# Side-chain changes in a minibinder against a Propioniciclava sterol carrier family protein

The surface covered by the binder ran along a target helix, across the loop after it and onto neighbouring strands, mixing small nonpolar side chains with arginines. The target was a sterol carrier family protein from Propioniciclava, possibly just one domain of it, and the binder had 85 residues.

Target sequence: MTDERAQQAAAVRTSLARLAALHPGRLVEVRVPPWGAVQIGRPGVASVHRRGTPPNVVECDALTWLALAAGSLTWADAVAQHRVSASGNHAQLGDVLPLA

Starting binder sequence: SEEEERFELFRDVLSEAALEEIAERGFTVKDVYRAAVELLREEGLSKKQIDKLLRRAKVDEDFLDAVENIIQLALFALEEERARQ

Co-folded model of the target and the binder:
Amino acid sequence: MTDERAQQAAAVRTSLARLAALHPGRLVEVRVPPWGAVQIGRPGVASVHRRGTPPNVVECDALTWLALAAGSLTWADAVAQHRVSASGNHAQLGDVLPLA
Amino acid sequence: SEEEERFELFRDVLSEAALEEIAERGFTVKDVYRAAVELLREEGLSKKQIDKLLRRAKVDEDFLDAVENIIQLALFALEEERARQ
Repeated sequence: MTDERAQQAAAVRTSLARLAALHPGRLVEVRVPPWGAVQIGRPGVASVHRRGTPPNVVECDALTWLALAAGSLTWADAVAQHRVSASGNHAQLGDVLPLA
Repeated sequence: SEEEERFELFRDVLSEAALEEIAERGFTVKDVYRAAVELLREEGLSKKQIDKLLRRAKVDEDFLDAVENIIQLALFALEEERARQ
């Protein structure tokens, strides 16, 4: 593994940990392969308190995720540019980004 | 000590399934604890905030879910570190 990939992995995991800590719950799964995934809740939306994969999934690559987390890419632009895969009625992150 | 109390809080929130997964992957609970705390510290939580998170996770399923997310991220990091060696 190169230093650049190790730095990317660390940045993704740190930002995913922050997302999960800020938005506890189990409504949406956010996947950033190959580095990790978290499940999060939403303010004012009841979490699905059951074991298993949530019904809402967002997936994107590491560069897209890090840009979203930093705020250099908005959720709306990421969707318009087809940089995220979103499945489910609550599979949107516009109200929880950026993390900075 | 404060560190021993934090470790015990962490251990108390682990499910039997989490304990089995940690062992199956070849790590100790202490390995995962250290990696999880490091991850939370890197994202900016103070030790006091980590203690609060762990205490909330004992009584609130949403916060337990947050801790379980951190454990999975710690396991990913530990597996990657081992693969580099």

At the start, the binder's third helix lay against target R13 and R18. Its fifth helix stretched from the target's P24 loop, over L16, A17 and V38, to the N-terminus.

Structures and outcomes alike were computed rather than measured, with each effect judged by comparing modelled interfaces. Every step changed the running best and was compared with it.

## The third helix and the binder's tail

Step 1 changed E to Q at position 43, in the third helix, and was expected to enhance affinity greatly. The glutamate had touched target R18 and made a backbone hydrogen bond to it. Glutamine kept both interactions, added contact with target T14 and S15, and hydrogen-bonded to T14, which binder E42 now reached too. An amide can donate as well as accept hydrogen bonds, which may have suited this hydroxyl-bearing patch. The design became the running best.

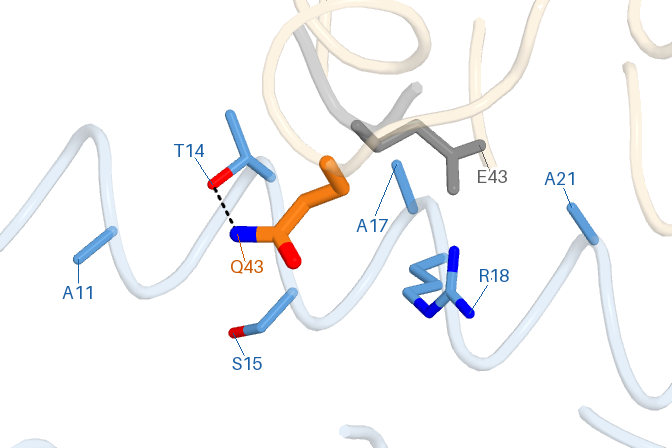
E to Q at position 43 near target T14, S15 and R18, with the old side chain gray, the new one orange and target residues blue. Each close-up shows one of several predicted models, with close polar atoms joined by dashes; the text follows the consensus of the predictions, so the two can differ.

In step 2, R to Q at position 84 ranked lower and was dropped. Both side chains, at the end of the fifth helix, touched target M1, so the contacts did not explain the difference.

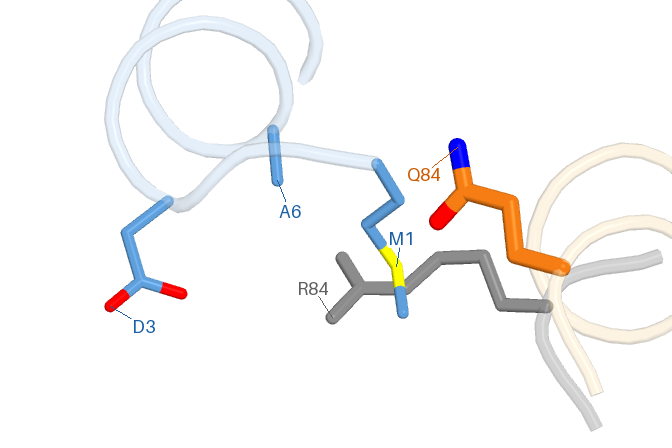
R to Q at position 84, with target M1, D3 and A6.

Step 3 tried E to L at position 42, and the predicted effect was strongly negative. Leucine met target T14 just as glutamate had, and binder L73 even gained contact with target R13. No lost contact accounted for the result, though a polar side chain may have been more comfortable beside the threonine. E42 stayed.

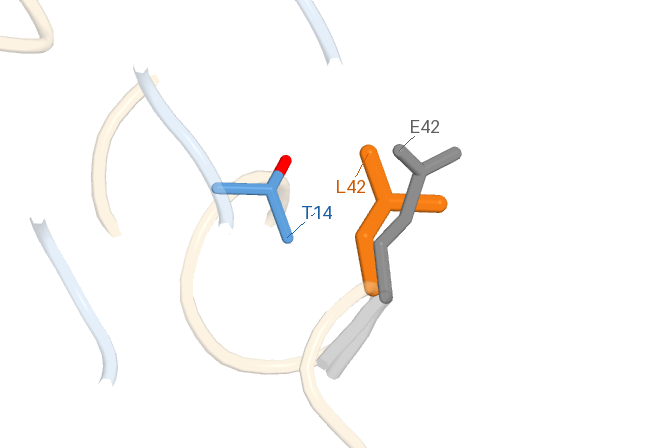
E to L at position 42, beside target T14.

## The ends of the fifth helix

Step 4 combined E to D at position 80 with R to Y at position 84, and was predicted to diminish binding. The shorter aspartate kept the salt bridge to target R13 and the contact with M1, but no longer reached W35. Tyrosine still touched target M1 and added a hydrogen bond to its backbone. The loss could not be assigned to either change alone, and the pair was discarded.

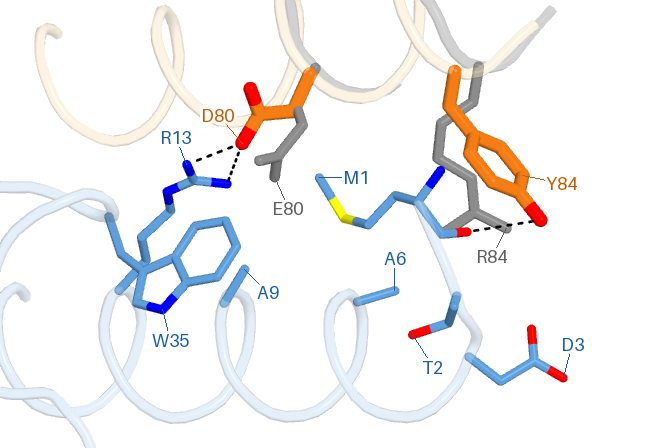
E to D at position 80 and R to Y at position 84, with target M1, R13 and W35.

Changing E to L at position 80, in step 5, was expected to reduce affinity sharply. Leucine kept only the contact with target M1, giving up W35 and the R13 salt bridge, while binder E42 lost touch with target T14. Removing the arginine's charge partner was a likely cause, and the change was not kept.

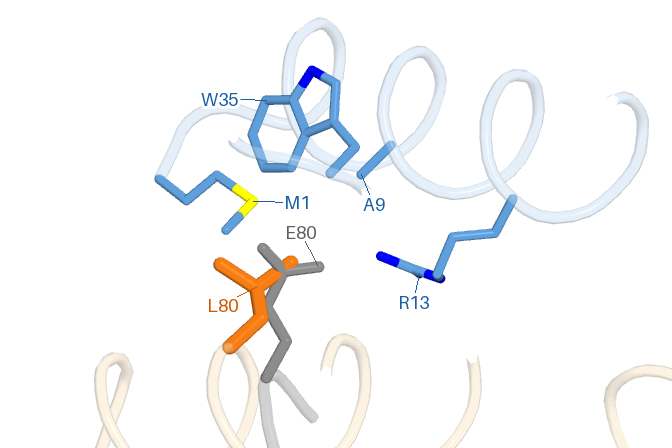
E to L at position 80, with target M1, R13 and W35.

Step 6 paired D to H at position 62 with R to H at position 84, and ranked far lower. Binder D62 had rested against target P24 and G25, with a backbone-to-backbone hydrogen bond to G25 and another hydrogen bond to S47. R84 had touched target M1. The variant could not be placed reliably on the target, so there were no new contacts to read. A ring may have fitted poorly in the aspartate's place, but neither change was tested alone, and both were dropped.

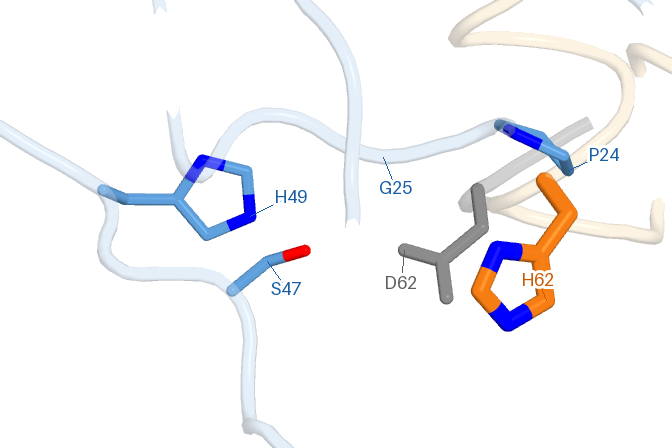
D to H at position 62, with target P24, G25, S47 and H49.

## The binder's loop and the fifth helix

Step 7 changed L to F at position 45, in the loop after the third helix, and was predicted to boost binding substantially. Leucine had only grazed target R18 and A21, whereas phenylalanine settled against both and reached L22. Its broad, flat ring probably covered the nonpolar patch formed by these residues, including the arginine's hydrocarbon stem. This became the running best.

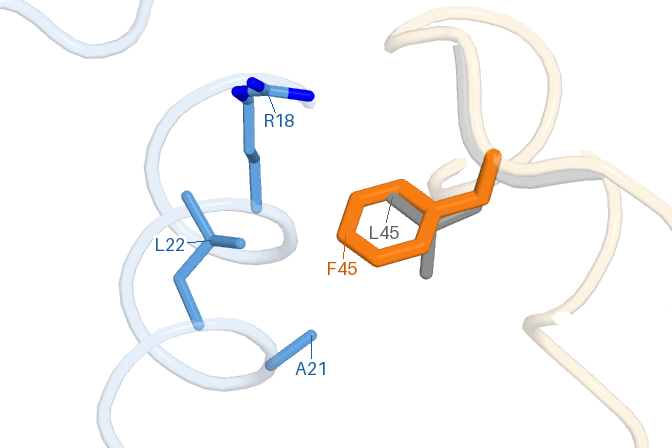
L to F at position 45, with target R18, A21 and L22.

In step 8, F to Y at position 63 came with E to D at position 80, and the predicted effect was positive. Tyrosine lay against target P24 as phenylalanine had, a common pairing of aromatic ring and proline. Aspartate held the salt bridge to target R13 but let go of M1, and binder N69 picked up contact with target A20. The contacts did not reveal which change helped, and both were carried forward.

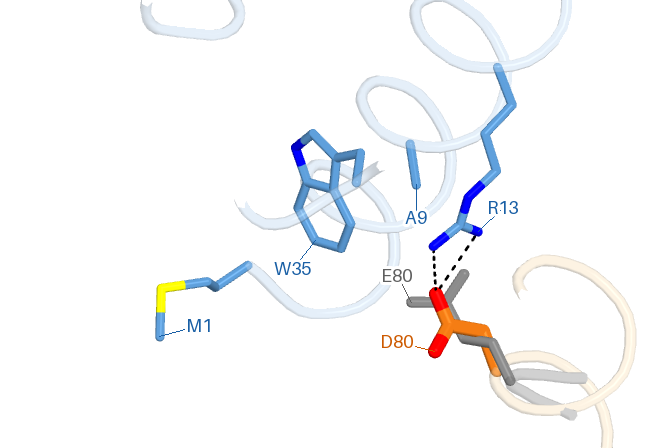
E to D at position 80, with target M1, R13 and W35.

## The centre of the interface and its surroundings

Step 9, L to F at position 73, ranked far below the running best and was discarded. This leucine, in the fifth helix, had nestled among target R13, L16, A17 and V38, between helix and strand. With phenylalanine, no dependable binding arrangement emerged. The rigid ring may have been too bulky for that space.

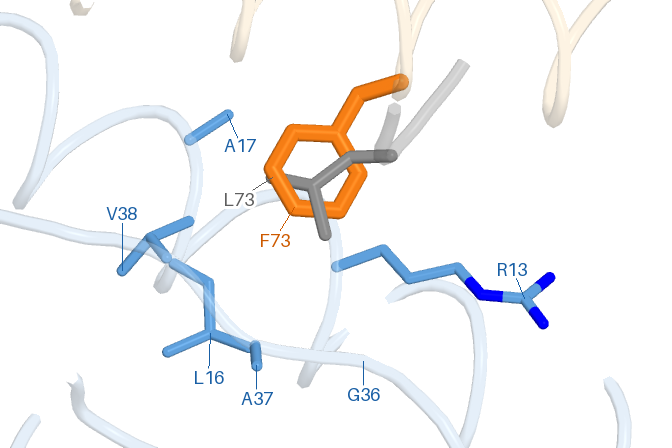
L to F at position 73, with target R13, L16, A17 and V38.

Step 10 changed F to V at position 76 and left predicted affinity essentially unchanged. The ring had covered target R13 and G36, while valine merely brushed R13 and W35, and binder N69 lost target A20. The ring's contacts therefore seemed to contribute little. With no gain, F76 stayed.

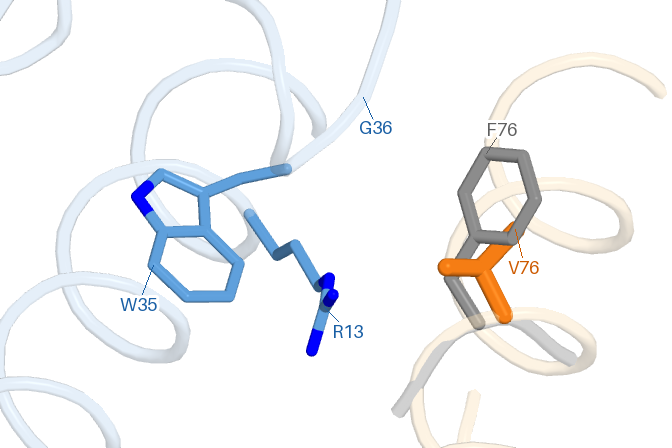
F to V at position 76, with target R13, W35 and G36.

For step 11, F to M at position 45 and Y to L at position 63 together had a strongly negative predicted effect. The rings had engaged target R18, A21 and L22 from position 45 and P24 from position 63, but neither replacement stayed in contact with the target. Binder L39, L40 and E42 also lost contacts on the target helix, while L73 and F76 gained some around target P34 to G36. Aromatic surface may have mattered at either position or both. The pair was dropped.

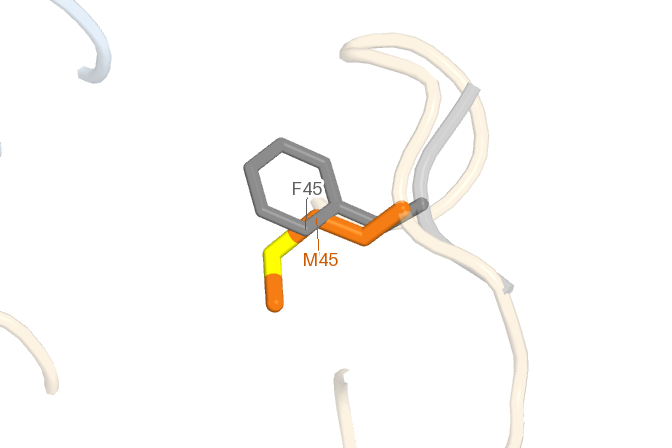
F to M at position 45, with the old binder laid onto the new pose and no target residue close enough to draw.

In step 12, L to I at position 73 was predicted to diminish binding greatly. Isoleucine touched the same target residues, R13, L16, A17 and V38, yet binder N69 lost target A20 and binder F76 lost target R13. The two side chains are the same size, so isoleucine's branch nearer the backbone may have altered how the helix sat. Leucine was retained.

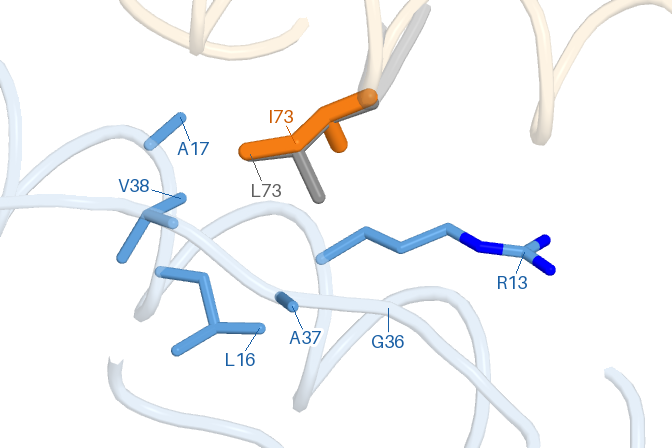
L to I at position 73, with target R13, L16, A17 and V38.

## Along the target helix

Step 13 changed L to F at position 40 and was expected to reduce affinity by a large margin. Leucine had touched target A17, but phenylalanine found no lasting partner. Binder L39 and E42 lost target T14, and Q43 lost its hydrogen bond to it. New contacts from binder Q43, F76 and A77, to target A17, W35 and R13 respectively, did not compensate. The larger ring probably disturbed the seating of the third helix, and it was not kept.

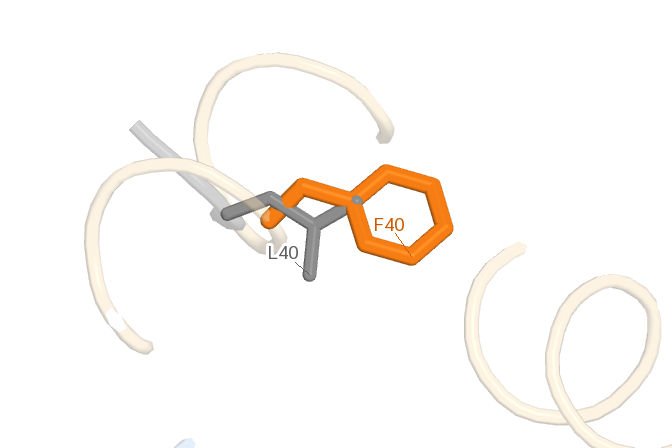
L to F at position 40, with the old binder laid onto the new pose and no target residue near enough to show.

With Q to I at position 43, step 14 ranked lower. Isoleucine touched target T14, A17 and R18, but the S15 contact and the hydrogen bonds to T14 and R18 disappeared. Binder L39 shifted from target R13 to A17, while L40 lost A17 and F45 lost R18. Nonpolar contact apparently could not replace the amide's hydrogen bonding, so Q43 stayed.

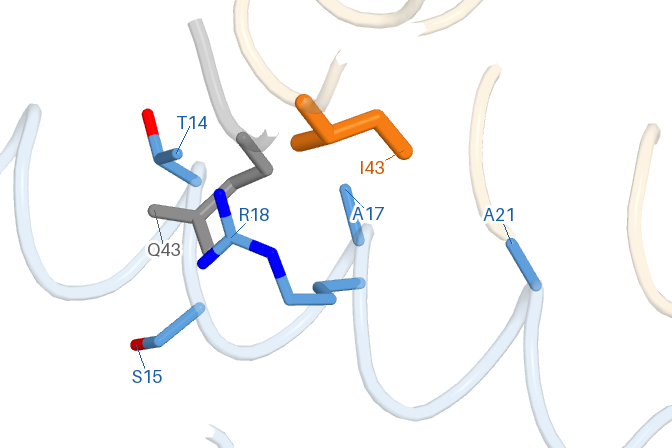
Q to I at position 43, with target T14, S15, A17 and R18.

Step 15 joined A to V at position 66 with N to H at position 69, and was predicted to diminish binding severely. Valine added target A20 and A21 to alanine's contact with P24. Histidine kept target V38, Q39 and the hydrogen bond to the Q39 backbone, but lost A20. Elsewhere, binder D62 lost its backbone bond to target G25, L73 lost V38 and L40 lost A17. Extra bulk at either position may have propped the interface apart. Neither change was kept.

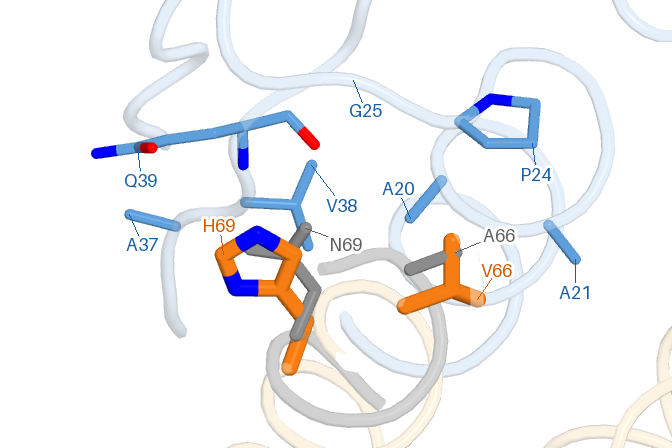
A to V at position 66 and N to H at position 69, with target A20, A21, P24, V38 and Q39.

Step 16 tried F to W at position 45 with I to Y at position 70, and ranked far lower. Tyrosine touched target A17 as isoleucine had, but tryptophan did not hold the R18, A21 and L22 patch. The binder shifted, and its L39 and L40 lost their contacts on the target helix. Binder D65 gained a hydrogen bond to the target G25 backbone, and Q72 bonded to target E29 and touched A37. Either larger ring could have forced the move, and both were discarded.

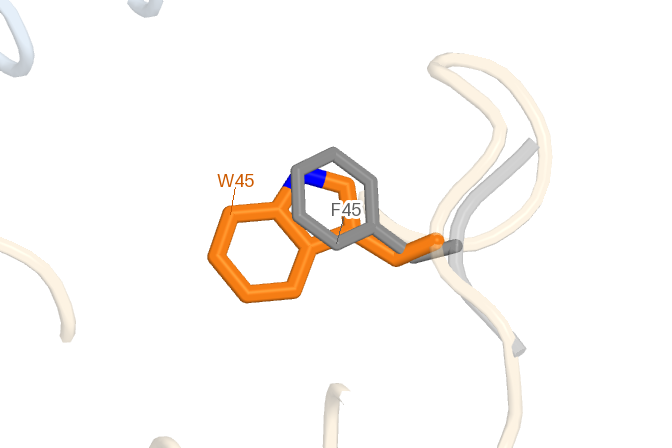
F to W at position 45, with the old binder laid onto the new pose and no target residue within drawing range.

In step 17, L to M at position 73 and F to Y at position 76 had a negative predicted effect. Methionine kept target R13, L16 and V38 but traded A17 for G36 and A37 on the strand. Tyrosine met target R13 and G36 just as phenylalanine had. Methionine may have fitted less snugly, although the two effects could not be separated. The running best stood.

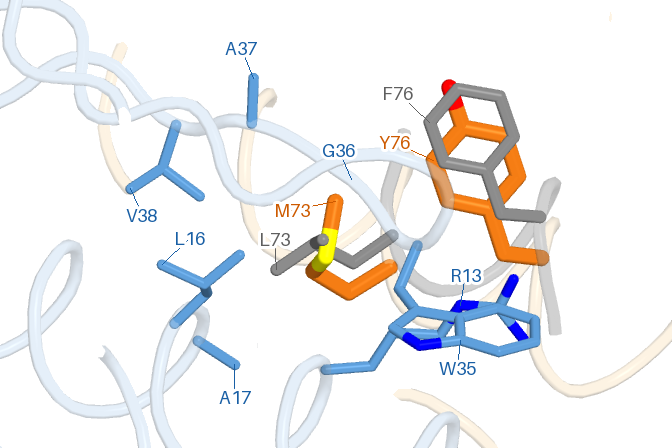
L to M at position 73 and F to Y at position 76, with target R13, L16, A17, G36, A37 and V38.

## The whole interface

The overall best was the design from step 8, carrying E to Q at position 43, L to F at position 45, F to Y at position 63 and E to D at position 80. It ranked far higher than the start, and its interface was predicted with confidence.

Final binder sequence: SEEEERFELFRDVLSEAALEEIAERGFTVKDVYRAAVELLREQGFSKKQIDKLLRRAKVDEDYLDAVENIIQLALFALEDERARQ

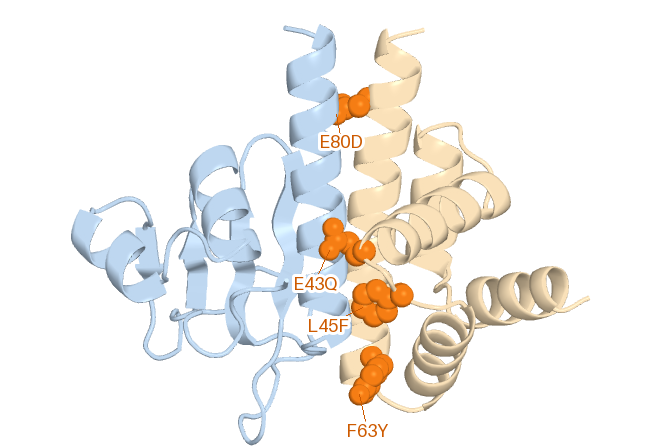
The final complex, with the target pale blue, the binder pale orange and side chains that differ from the start as orange spheres.

Against this target, the predictions favored glutamine at binder position 43 to hydrogen-bond with target T14, and phenylalanine at 45 to cover target R18, A21 and L22. They favored leucine at 40 against target A17 and at 73 between the target's helix and strand, along with an acid at 80 to pair with target R13. Tyrosine at 63, against target P24, was supported only in combination with aspartate at 80.

The best model also kept binder D62 bonded to target G25 and S47, a small A66 against target P24, N69 bonded to the target Q39 backbone, and D65 and E68 paired with target R26. Position 76 tolerated a smaller side chain, while arginine was preferred to glutamine at 84.

The predictions argued against the nonpolar replacements tried at 42, 43 and 80, phenylalanine at 40 or 73, and isoleucine at 73. Paired changes that added bulk at 66 and 69, or at 45 and 70, also fared poorly, as did the paired histidines at 62 and 84 and the removal of both rings at 45 and 63.